Biochemist: The target is a transcription regulator, or perhaps one domain of it: MGTSTDDSEASDEFPPEKRLEAPNTRLIKAGIATIPDMETLQECVAYENAHQNRTQILRRLKWKAEELREGEE

The starting binder is an antibody Fv: VH: QVQLVQSGAEVKKPGASVKVSCKASGYTFTSYNMHWVRQAPGQGLEWIGTIFRSSGNAYYNQKFKNRVTMTRDTSTSTAYMELSRLRSEDTAVYYCARDNYGYGVVKKLGDIWGQGTTLTVSS VL: DIQMTQSPSSLSASVGDRVTITCKASQSDGPDLFPYLNWYQQKPGKAPKLLIYAATSLESGVPSRFSGSGSGTDFTLTISPVQAEDFATYYCQQSYYSSGTFGAGTKLELK

Computed backbone of the complex, before any changes:
């Protein structure tokens, strides 16, 4: 039970910079696939826009947003 | 009563800096993102940046890169926006506005706005 | 970056008219902006007021004469019938991208 309550600390361990500055594109794509909600996604978009601003990464984030929205419905 | 109350009007010379405050009340401050938006006289609305509720990280419109800093003090429920190296083009009304982005909830950006802070930058 | 193009930039109407304002995003191959498209009303000297969120949902206290429609990248605000208090400037805004973009605004004036 205590480890379940500490899951919020585990999500804090995957901030946008860790997710989007991974060493290669395959890891970045995998990290994007694991984004759990729109709040996390929006901060990842904000991070990418403020740093490398990569079109391919922004496009993948856009598609993940659609996936998250459709899952909500 | 949910509200955002901003600091008063400012008159500045070019090259100076300004720091605008936005005090929140009536809600859990760290449950909502905070945006800053400005409006030059006779012009439309322009997004400046956002502080994210969970991380407290701030992200800015590239137009303002290296001139804007957004911070918050969660102990006083107050957000701040500082704009440096002011130009006459920075003359505008500056607004704070909250939102709440989250999984599974339809979100309202700017459901509550501050009253605005007028900044005049002139020689 | 996404540009939001509002049309028209201004229009004149009489009380009782039906008014339509459009908002189009510059990109067509991204996510549906439906959940992120907001409409605001602003009167001189006042902060903007949220009218519609998620393209079609009325904010609390907004009269039903305001309605939103659209999906993808093409969105519409309709006011029917226009009332005296509706003369103002209207903005659309996408809230998905961090660069946050508003349309340039549509000024609704009394004819």
């Amino acid at each position: 039970m205590g480890t379940s309550t500490d899951d919020s600390e585990a999500s804090d361990e995957f901030p946008p910079e860790k997710r989007l500055e991974a060493p290669n594109t395959r890891l970045i794509k995998a990290g994007i696939a694991t984004i759990p909600d729109m709040e996390t996604l929006q901060e990842c978009v904000a991070y990418e826009n403020a740093h490398q601003n990569r079109t391919q990464i922004l496009r993948r984030l856009k598609w993940k947003a659609e996936e998250l929205r459709e899952g909500e419905e | 009563q949910v509200q955002l109350v901003q600091s008063g009007a400012e008159v500045k010379k070019p090259g100076a800096s300004v720091k605008v405050s936005c005090k929140a009340s009536g809600y859990t401050f760290t449950s909502y993102n905070m945006h800053w938006v400005r409006q030059a006289p006779g012009q439309g609305l322009e997004w400046i940046g956002t502080i994210f509720r969970s991380s407290g990280n701030a992200y800015y419109n590239q137009k303002f890169k290296n001139r804007v800093t957004m911070t918050r003090d969660t102990s006083t429920s107050t957000a701040y926006m500082e704009l440096s190296r002011l130009r006459s083009e920075d003359t505008a009304v500056y607004y704070c506005a909250r939102d709440n982005y989250g999984y599974g909830v339809v979100k309202k950006l700017g459901d509550i706005w501050g009253q605005g802070t007028t900044l005049t930058v002139s020689s | 970056d996404i540009q939001m193009t509002q049309s028209p930039s201004s229009l004149s109407a009489s009380v009782g008219d039906r008014v339509t304002i459009t908002c189009k995003a510059s990109q067509s191959d991204g996510p549906d902006l439906f959940p992120y498209l907001n409409w605001y009303q602003q009167k001189p000297g006042k902060a903007p007021k949220l009218l519609i969120y998620a393209a079609t949902s009325l904010e609390s206290g907004v009269p039903s004469r305001f309605s939103g429609s659209g999906s993808g990248t093409d969105f519409t605000l309709t006011i029917s019938p226009v009332q005296a208090e509706d003369f103002a400037t209207y903005y659309c805004q996408q809230s998905y991208y961090s660069s946050g973009t508003f349309g340039a605004g549509t000024k609704l004036e009394l004819k």

Where do they meet?

Structural biologist: On a largely helical surface. With each chain numbered sequentially, heavy CDR-H2 faces target E39, Q42, E43 and A46, while light CDR-L1 and CDR-L3 cover the area around target V45, K62 and E66. Every structure and binding outcome here is computed, with nothing measured.

Biochemist: With the start as the reference, what does heavy Y59→R + heavy Y101→L + light S98→G do?

Structural biologist: Heavy Y59 hydrogen-bonds to target E43 and lies against E43, A46 and Y47. Heavy Y101 touches target E39 and Q42, and light S98 touches target A46. Computed binding goes down sharply. No reliable pose emerges, possibly because two aromatic rings disappear together.

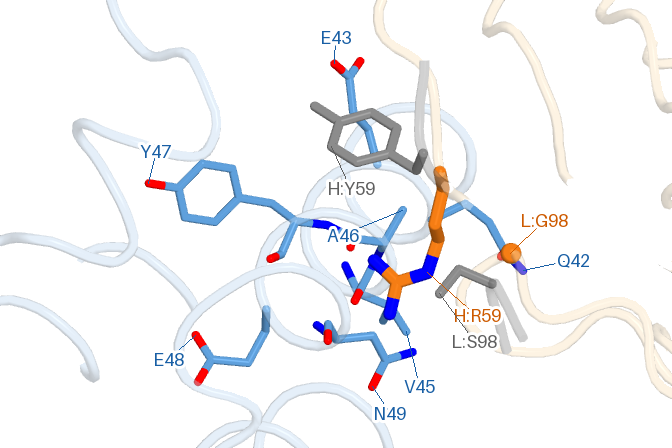
Heavy Y59→R and light S98→G near target E43, A46 and Y47, with old side chains gray, new ones orange and target residues blue. In every panel, a dashed line is a polar contact in that particular model; the text counts only contacts that most of the models share.

Biochemist: And heavy F52→N + heavy S54→K?

Structural biologist: Heavy F52 rests on target Q42, E43 and A46, while heavy S54 hydrogen-bonds to target E39. The calculation strongly disfavors the pair and cannot place the antibody convincingly. Asparagine probably covers less helix than the ring, though lysine may also hurt.

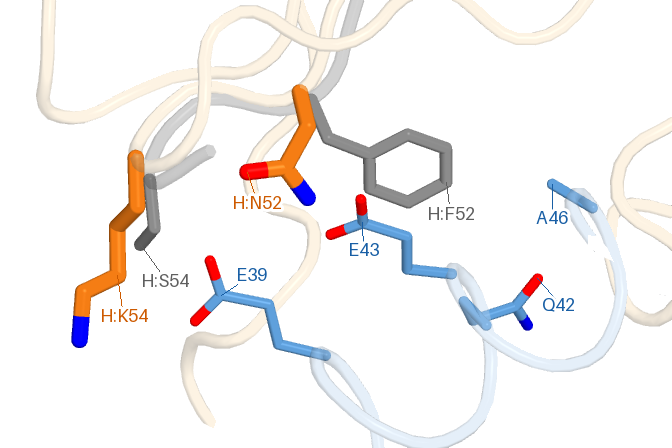
Heavy F52→N and heavy S54→K beside target E39, Q42, E43 and A46.

Biochemist: What about heavy F52→Y + light P31→Y?

Structural biologist: That same ring gains a hydroxyl, and light P31, which touches target K62, becomes bulkier. This is expected to reduce affinity greatly. Without a dependable pose, I can't distinguish a crowded hydroxyl from a disturbed light loop.

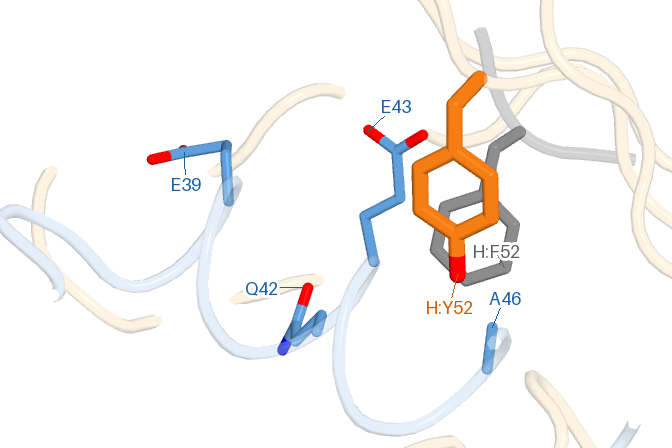
Heavy F52→Y beside target Q42, E43 and A46.

Biochemist: How does heavy Y59→L + light Y96→G fare?

Structural biologist: Besides the heavy tyrosine at target E43, this replaces light Y96, which contacts target L41, V45, K62 and A65 and hydrogen-bonds to the backbone of L61 and K62. Computed binding falls steeply, leaving the pose uncertain. Both chains probably lose substantial packing.

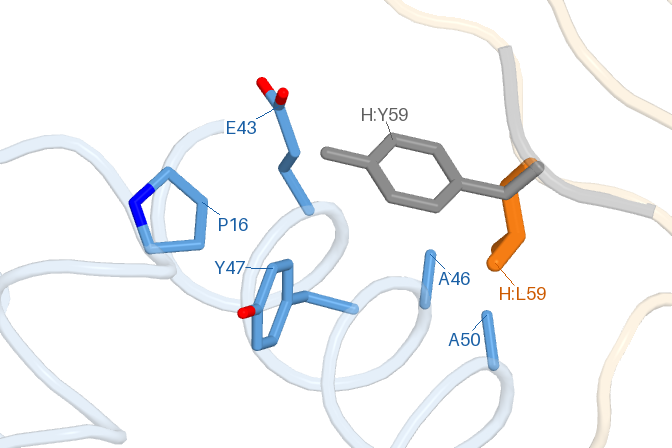
Heavy Y59→L near target E43, A46 and Y47.

Biochemist: And heavy Y59→F + heavy G104→S + light G30→A?

Structural biologist: Heavy Y59 bonds to target E43, while the heavy and light glycines graze target E72 and K62, respectively. The design is heavily disfavored by the calculation, with no trustworthy pose. The missing hydroxyl could matter, as could the loss of glycine's backbone freedom.

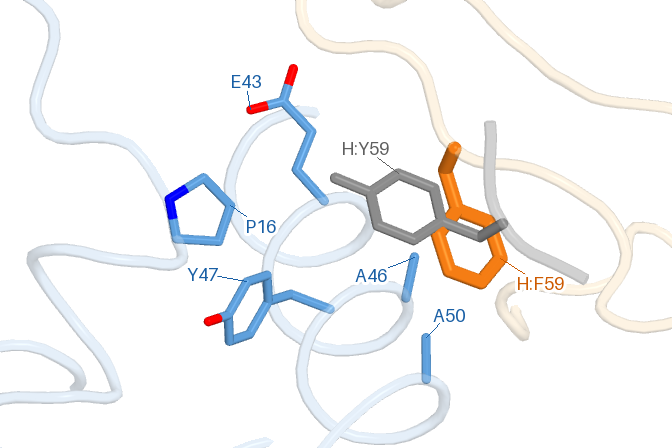
Heavy Y59→F near target E43, A46 and Y47.

Biochemist: What does heavy S55→Y do alone?

Structural biologist: The serine hydrogen-bonds to target E43. Replacing it sends computed binding far down, and no clear pose remains. I infer that a small donor fits beside this carboxylate, whereas tyrosine holds its hydroxyl too far out.

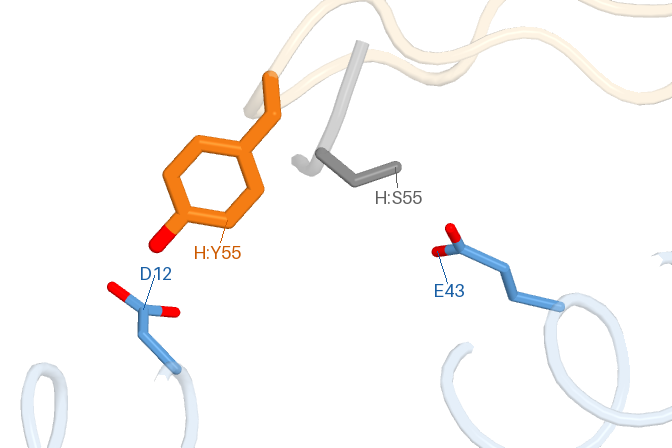
Heavy S55→Y with target D12 and E43.

Biochemist: What about heavy R53→T + heavy Y59→A?

Structural biologist: Heavy R53 forms a salt bridge with target E39, and heavy Y59 covers target E43, A46 and Y47. Expected affinity is much reduced. The new contacts are unresolved, but giving up both a complementary charge and a ring is a plausible cause.

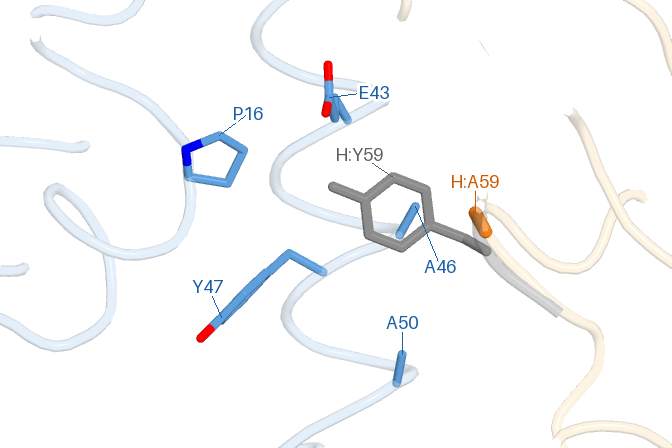
Heavy Y59→A near target E43, A46 and Y47.

Biochemist: And light Y96→F?

Structural biologist: This tyrosine sits among target L41, V45, K62 and A65, bonding to the backbone of L61 and K62. Computed binding goes up, making this the reference. Phenylalanine nestles against target V45, L61 and K62, suggesting that this largely nonpolar patch prefers a ring without a hydroxyl. Light F34 and Y36 gain hydrogen bonds to target K62 and E66, respectively, while light P31 loses its packing against target K62.

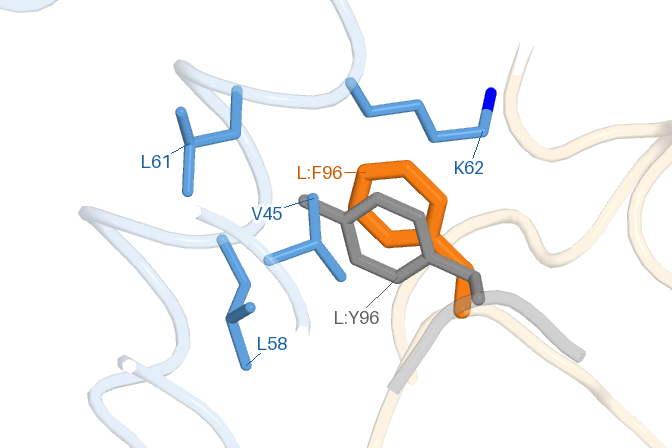
Light Y96→F among target V45, L58, L61 and K62.

Biochemist: From there, what does heavy Y59→F + light F96→V do?

Structural biologist: In the reference, heavy Y59 bonds to target E43, and light F96 occupies the patch just described. The calculation strongly disfavors this design and offers no credible pose. Valine may underfill the patch, and the hydroxyl of heavy Y59 is missing again.

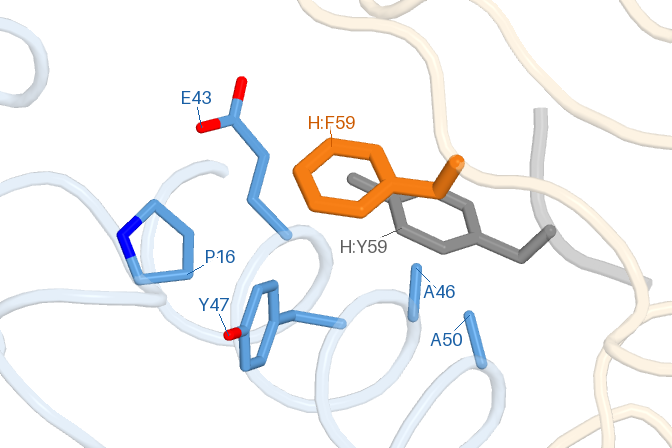
Heavy Y59→F beside target E43, Y47 and A50.

Biochemist: How about light Y97→W?

Structural biologist: The tyrosine leans on target L58 and K62. Computed binding is essentially unchanged, so the reference stays. Tryptophan contacts target V45 and L58, while light F34 loses its backbone bond to target K62, apparently an even trade.

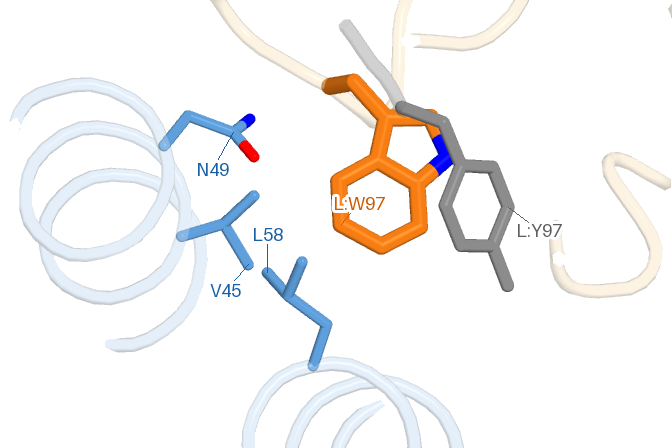
Light Y97→W near target V45, N49 and L58.

Biochemist: And heavy S54→H + heavy Y59→L + heavy Y101→N?

Structural biologist: Heavy S54 bonds to target E39, heavy Y101 to that residue's backbone, and heavy Y59 to target E43, with both rings also packing. The combination is expected to reduce affinity. In a shifted pose, histidine skims target E39, leucine keeps only target A46, and asparagine has no stable partner. Heavy R53 also loses its salt bridge, and new contacts elsewhere seem not to compensate.

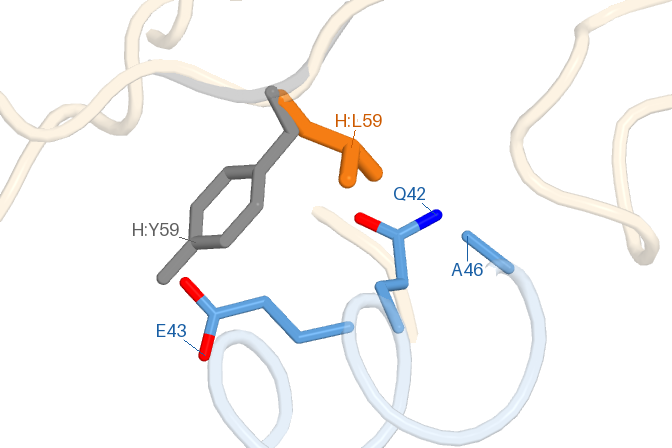
Heavy Y59→L beside target Q42, E43 and A46.

Biochemist: What happens with heavy F52→W + light Y97→Q + light S98→M?

Structural biologist: Heavy F52 covers target Q42, E43 and A46, light Y97 touches target L58 and K62, and the backbone of light S98 bonds to target N49. Computed binding drops a long way, and no pose is convincing. Tryptophan may be too large for its site, but either light substitution could contribute.

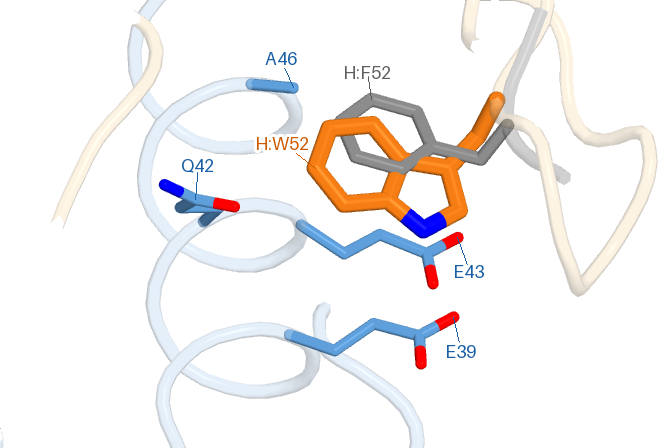
Heavy F52→W beside target E39, Q42, E43 and A46.

Biochemist: What about heavy S54→N + light P31→E + light S99→Q?

Structural biologist: Heavy S54 bonds to target E39, while light P31 and S99 only brush target R59 and N49, respectively. The calculation favors this design, and all three substitutions enter the reference. Light E31 forms a salt bridge with target R59, whereas the other two make only marginal contact. Heavy Y101 gains a bond to target E39, though some light-chain contacts with target K62 and E66 go. The charge pair may help, but its effect isn't isolated.

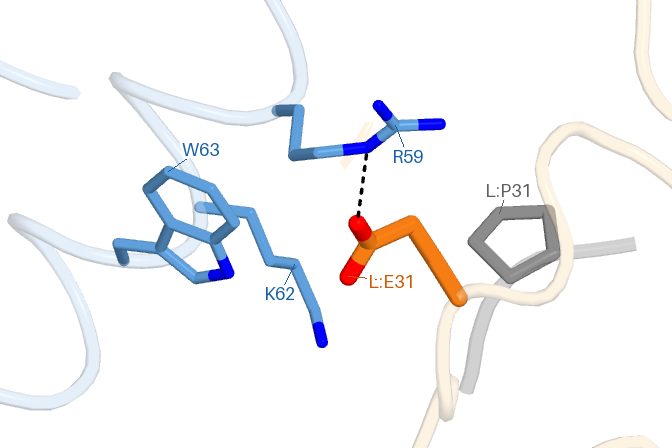
Light P31→E near target R59, K62 and W63.

Biochemist: And heavy N57→R + light E31→F?

Structural biologist: Heavy N57 hydrogen-bonds to target E43, and light E31 holds that bridge to target R59. The pair is expected to enhance affinity, and both join the reference. The antibody shifts, with heavy R57 forming salt bridges to target D12 and E43 and lying against target P15. Light F31 rests on target K62 and E66, and light D29 and Y97 gain polar contacts with that lysine as light D32 and Y36 lose touch with it. Arginine's reach and charge probably suit the two acidic residues, although the new ring may share the credit.

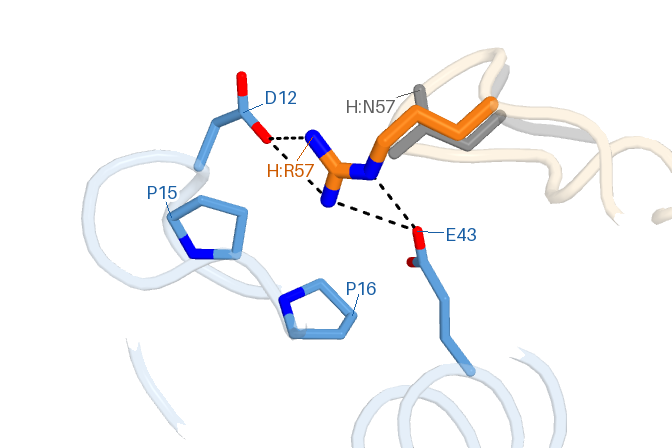
Heavy N57→R among target D12, P15, P16 and E43.

Biochemist: How does heavy S55→R + light F31→D + light Y97→N compare?

Structural biologist: Heavy S55 bonds to target E43, light F31 covers target K62 and E66, and light Y97 both touches and bonds to that lysine. Computed binding goes down greatly. The pose moves, with heavy R55 bridging to target D12 and light D31 to target R59, while light N97 scarcely reaches target V45 and N49. Heavy N33 and K107 lose their bonds to target E39 and Q42. The new charge pairs apparently can't replace the lost rings and hydrogen bonds.

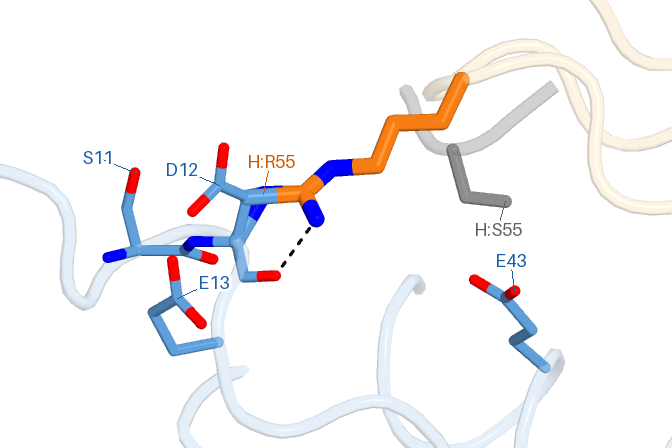
Heavy S55→R near target S11, D12, E13 and E43.

Biochemist: What does heavy F52→R do alone?

Structural biologist: The ring now spans target E39, Q42, E43 and A46. Arginine is strongly disfavored by the calculation, and its placement is uncertain. Despite the neighboring glutamates, this position seems to need phenylalanine's flat, nonpolar shape more than a positive charge.

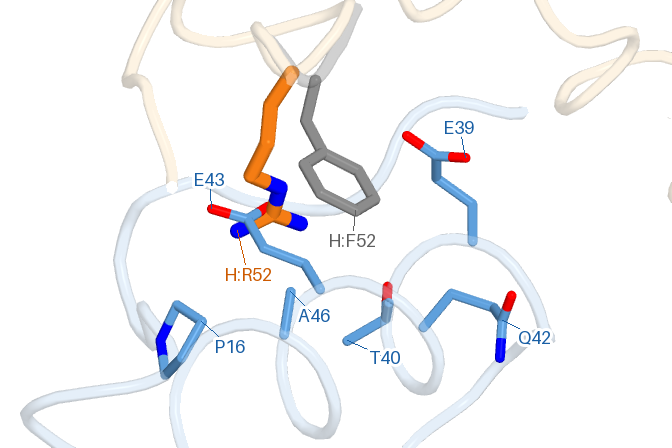
Heavy F52→R beside target E39, Q42, E43 and A46.

Biochemist: And heavy N54→Y + light Y97→T?

Structural biologist: Heavy N54 just grazes target E39, while light Y97 engages target K62. This design is expected to reduce affinity by a wide margin. Heavy Y54 contacts target S8 and E39, and light T97 contacts target V45 and N49. As the pose shifts, heavy N33 and F52 lose target E39, and heavy R57 leaves target P15. Either the added bulk or the lost hold on the lysine could be responsible.

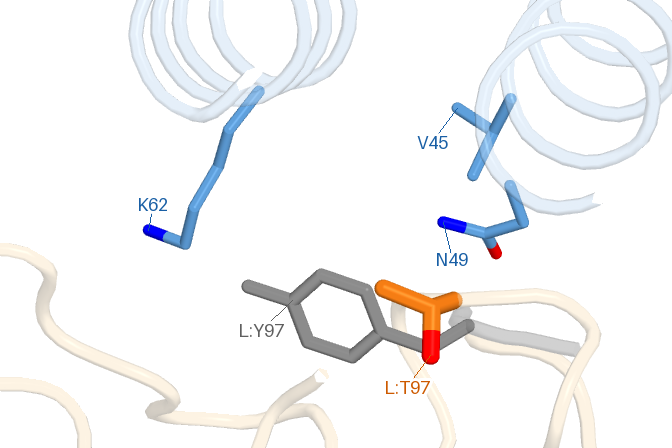
Light Y97→T near target V45, N49 and K62.

Biochemist: What about light F31→Y + light Y97→Q?

Structural biologist: Both original rings lie against target K62, with light F31 also reaching target E66 and light Y97 bonding to the lysine. Computed binding goes down. In the altered pose, light Y31 keeps only target K62, and light Q97 settles against target N49, which loses its packing with light S98. Poorer coverage around the lysine is a plausible reason.

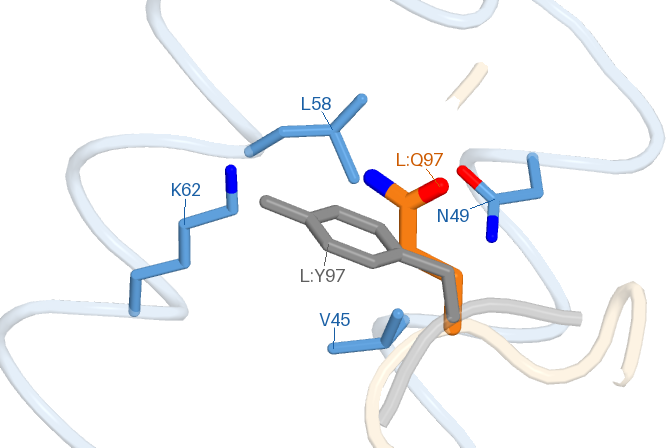
Light Y97→Q near target V45, N49, L58 and K62.

Biochemist: Which design ranks highest overall?

Structural biologist: The one differing from the start by heavy S54→N + heavy N57→R + light P31→F + light Y96→F + light S99→Q. Its computed binding is far above the start's, and its interface is confidently predicted. Its sequence is: VH: QVQLVQSGAEVKKPGASVKVSCKASGYTFTSYNMHWVRQAPGQGLEWIGTIFRNSGRAYYNQKFKNRVTMTRDTSTSTAYMELSRLRSEDTAVYYCARDNYGYGVVKKLGDIWGQGTTLTVSS VL: DIQMTQSPSSLSASVGDRVTITCKASQSDGFDLFPYLNWYQQKPGKAPKLLIYAATSLESGVPSRFSGSGSGTDFTLTISPVQAEDFATYYCQQSFYSQGTFGAGTKLELK

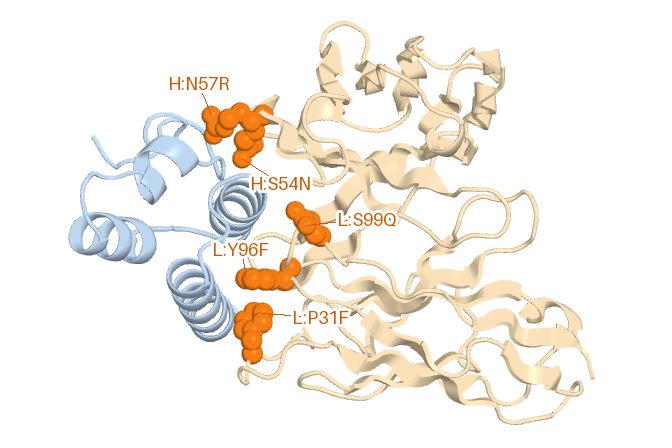
The whole final complex, with the target pale blue, the binder pale orange and side chains that differ from the start as orange spheres.

Biochemist: So what does this target want from a binder?

Structural biologist: The predictions favor aromatic rings on its helices, bordered by matching polar groups. On the heavy chain, that means phenylalanine at 52 and tyrosines at 59 and 101, along the helix carrying target E39 and E43. A small donor at heavy 55 and arginine at heavy 57 suit the acidic patch of target E43 and D12. On the light chain, they favor phenylalanine at 96 against target V45, with rings at 31 and 97 and aspartate at 29 around target K62.

They argue against bulky residues at heavy 55, replacing heavy F52 or Y59, and shrinking light 96 or 97. Only heavy 52 and 55 and light 96 and 97 have single-substitution evidence, so the rest is more tentative. A new salt bridge is no guarantee of higher predicted affinity when ring packing is lost along with it.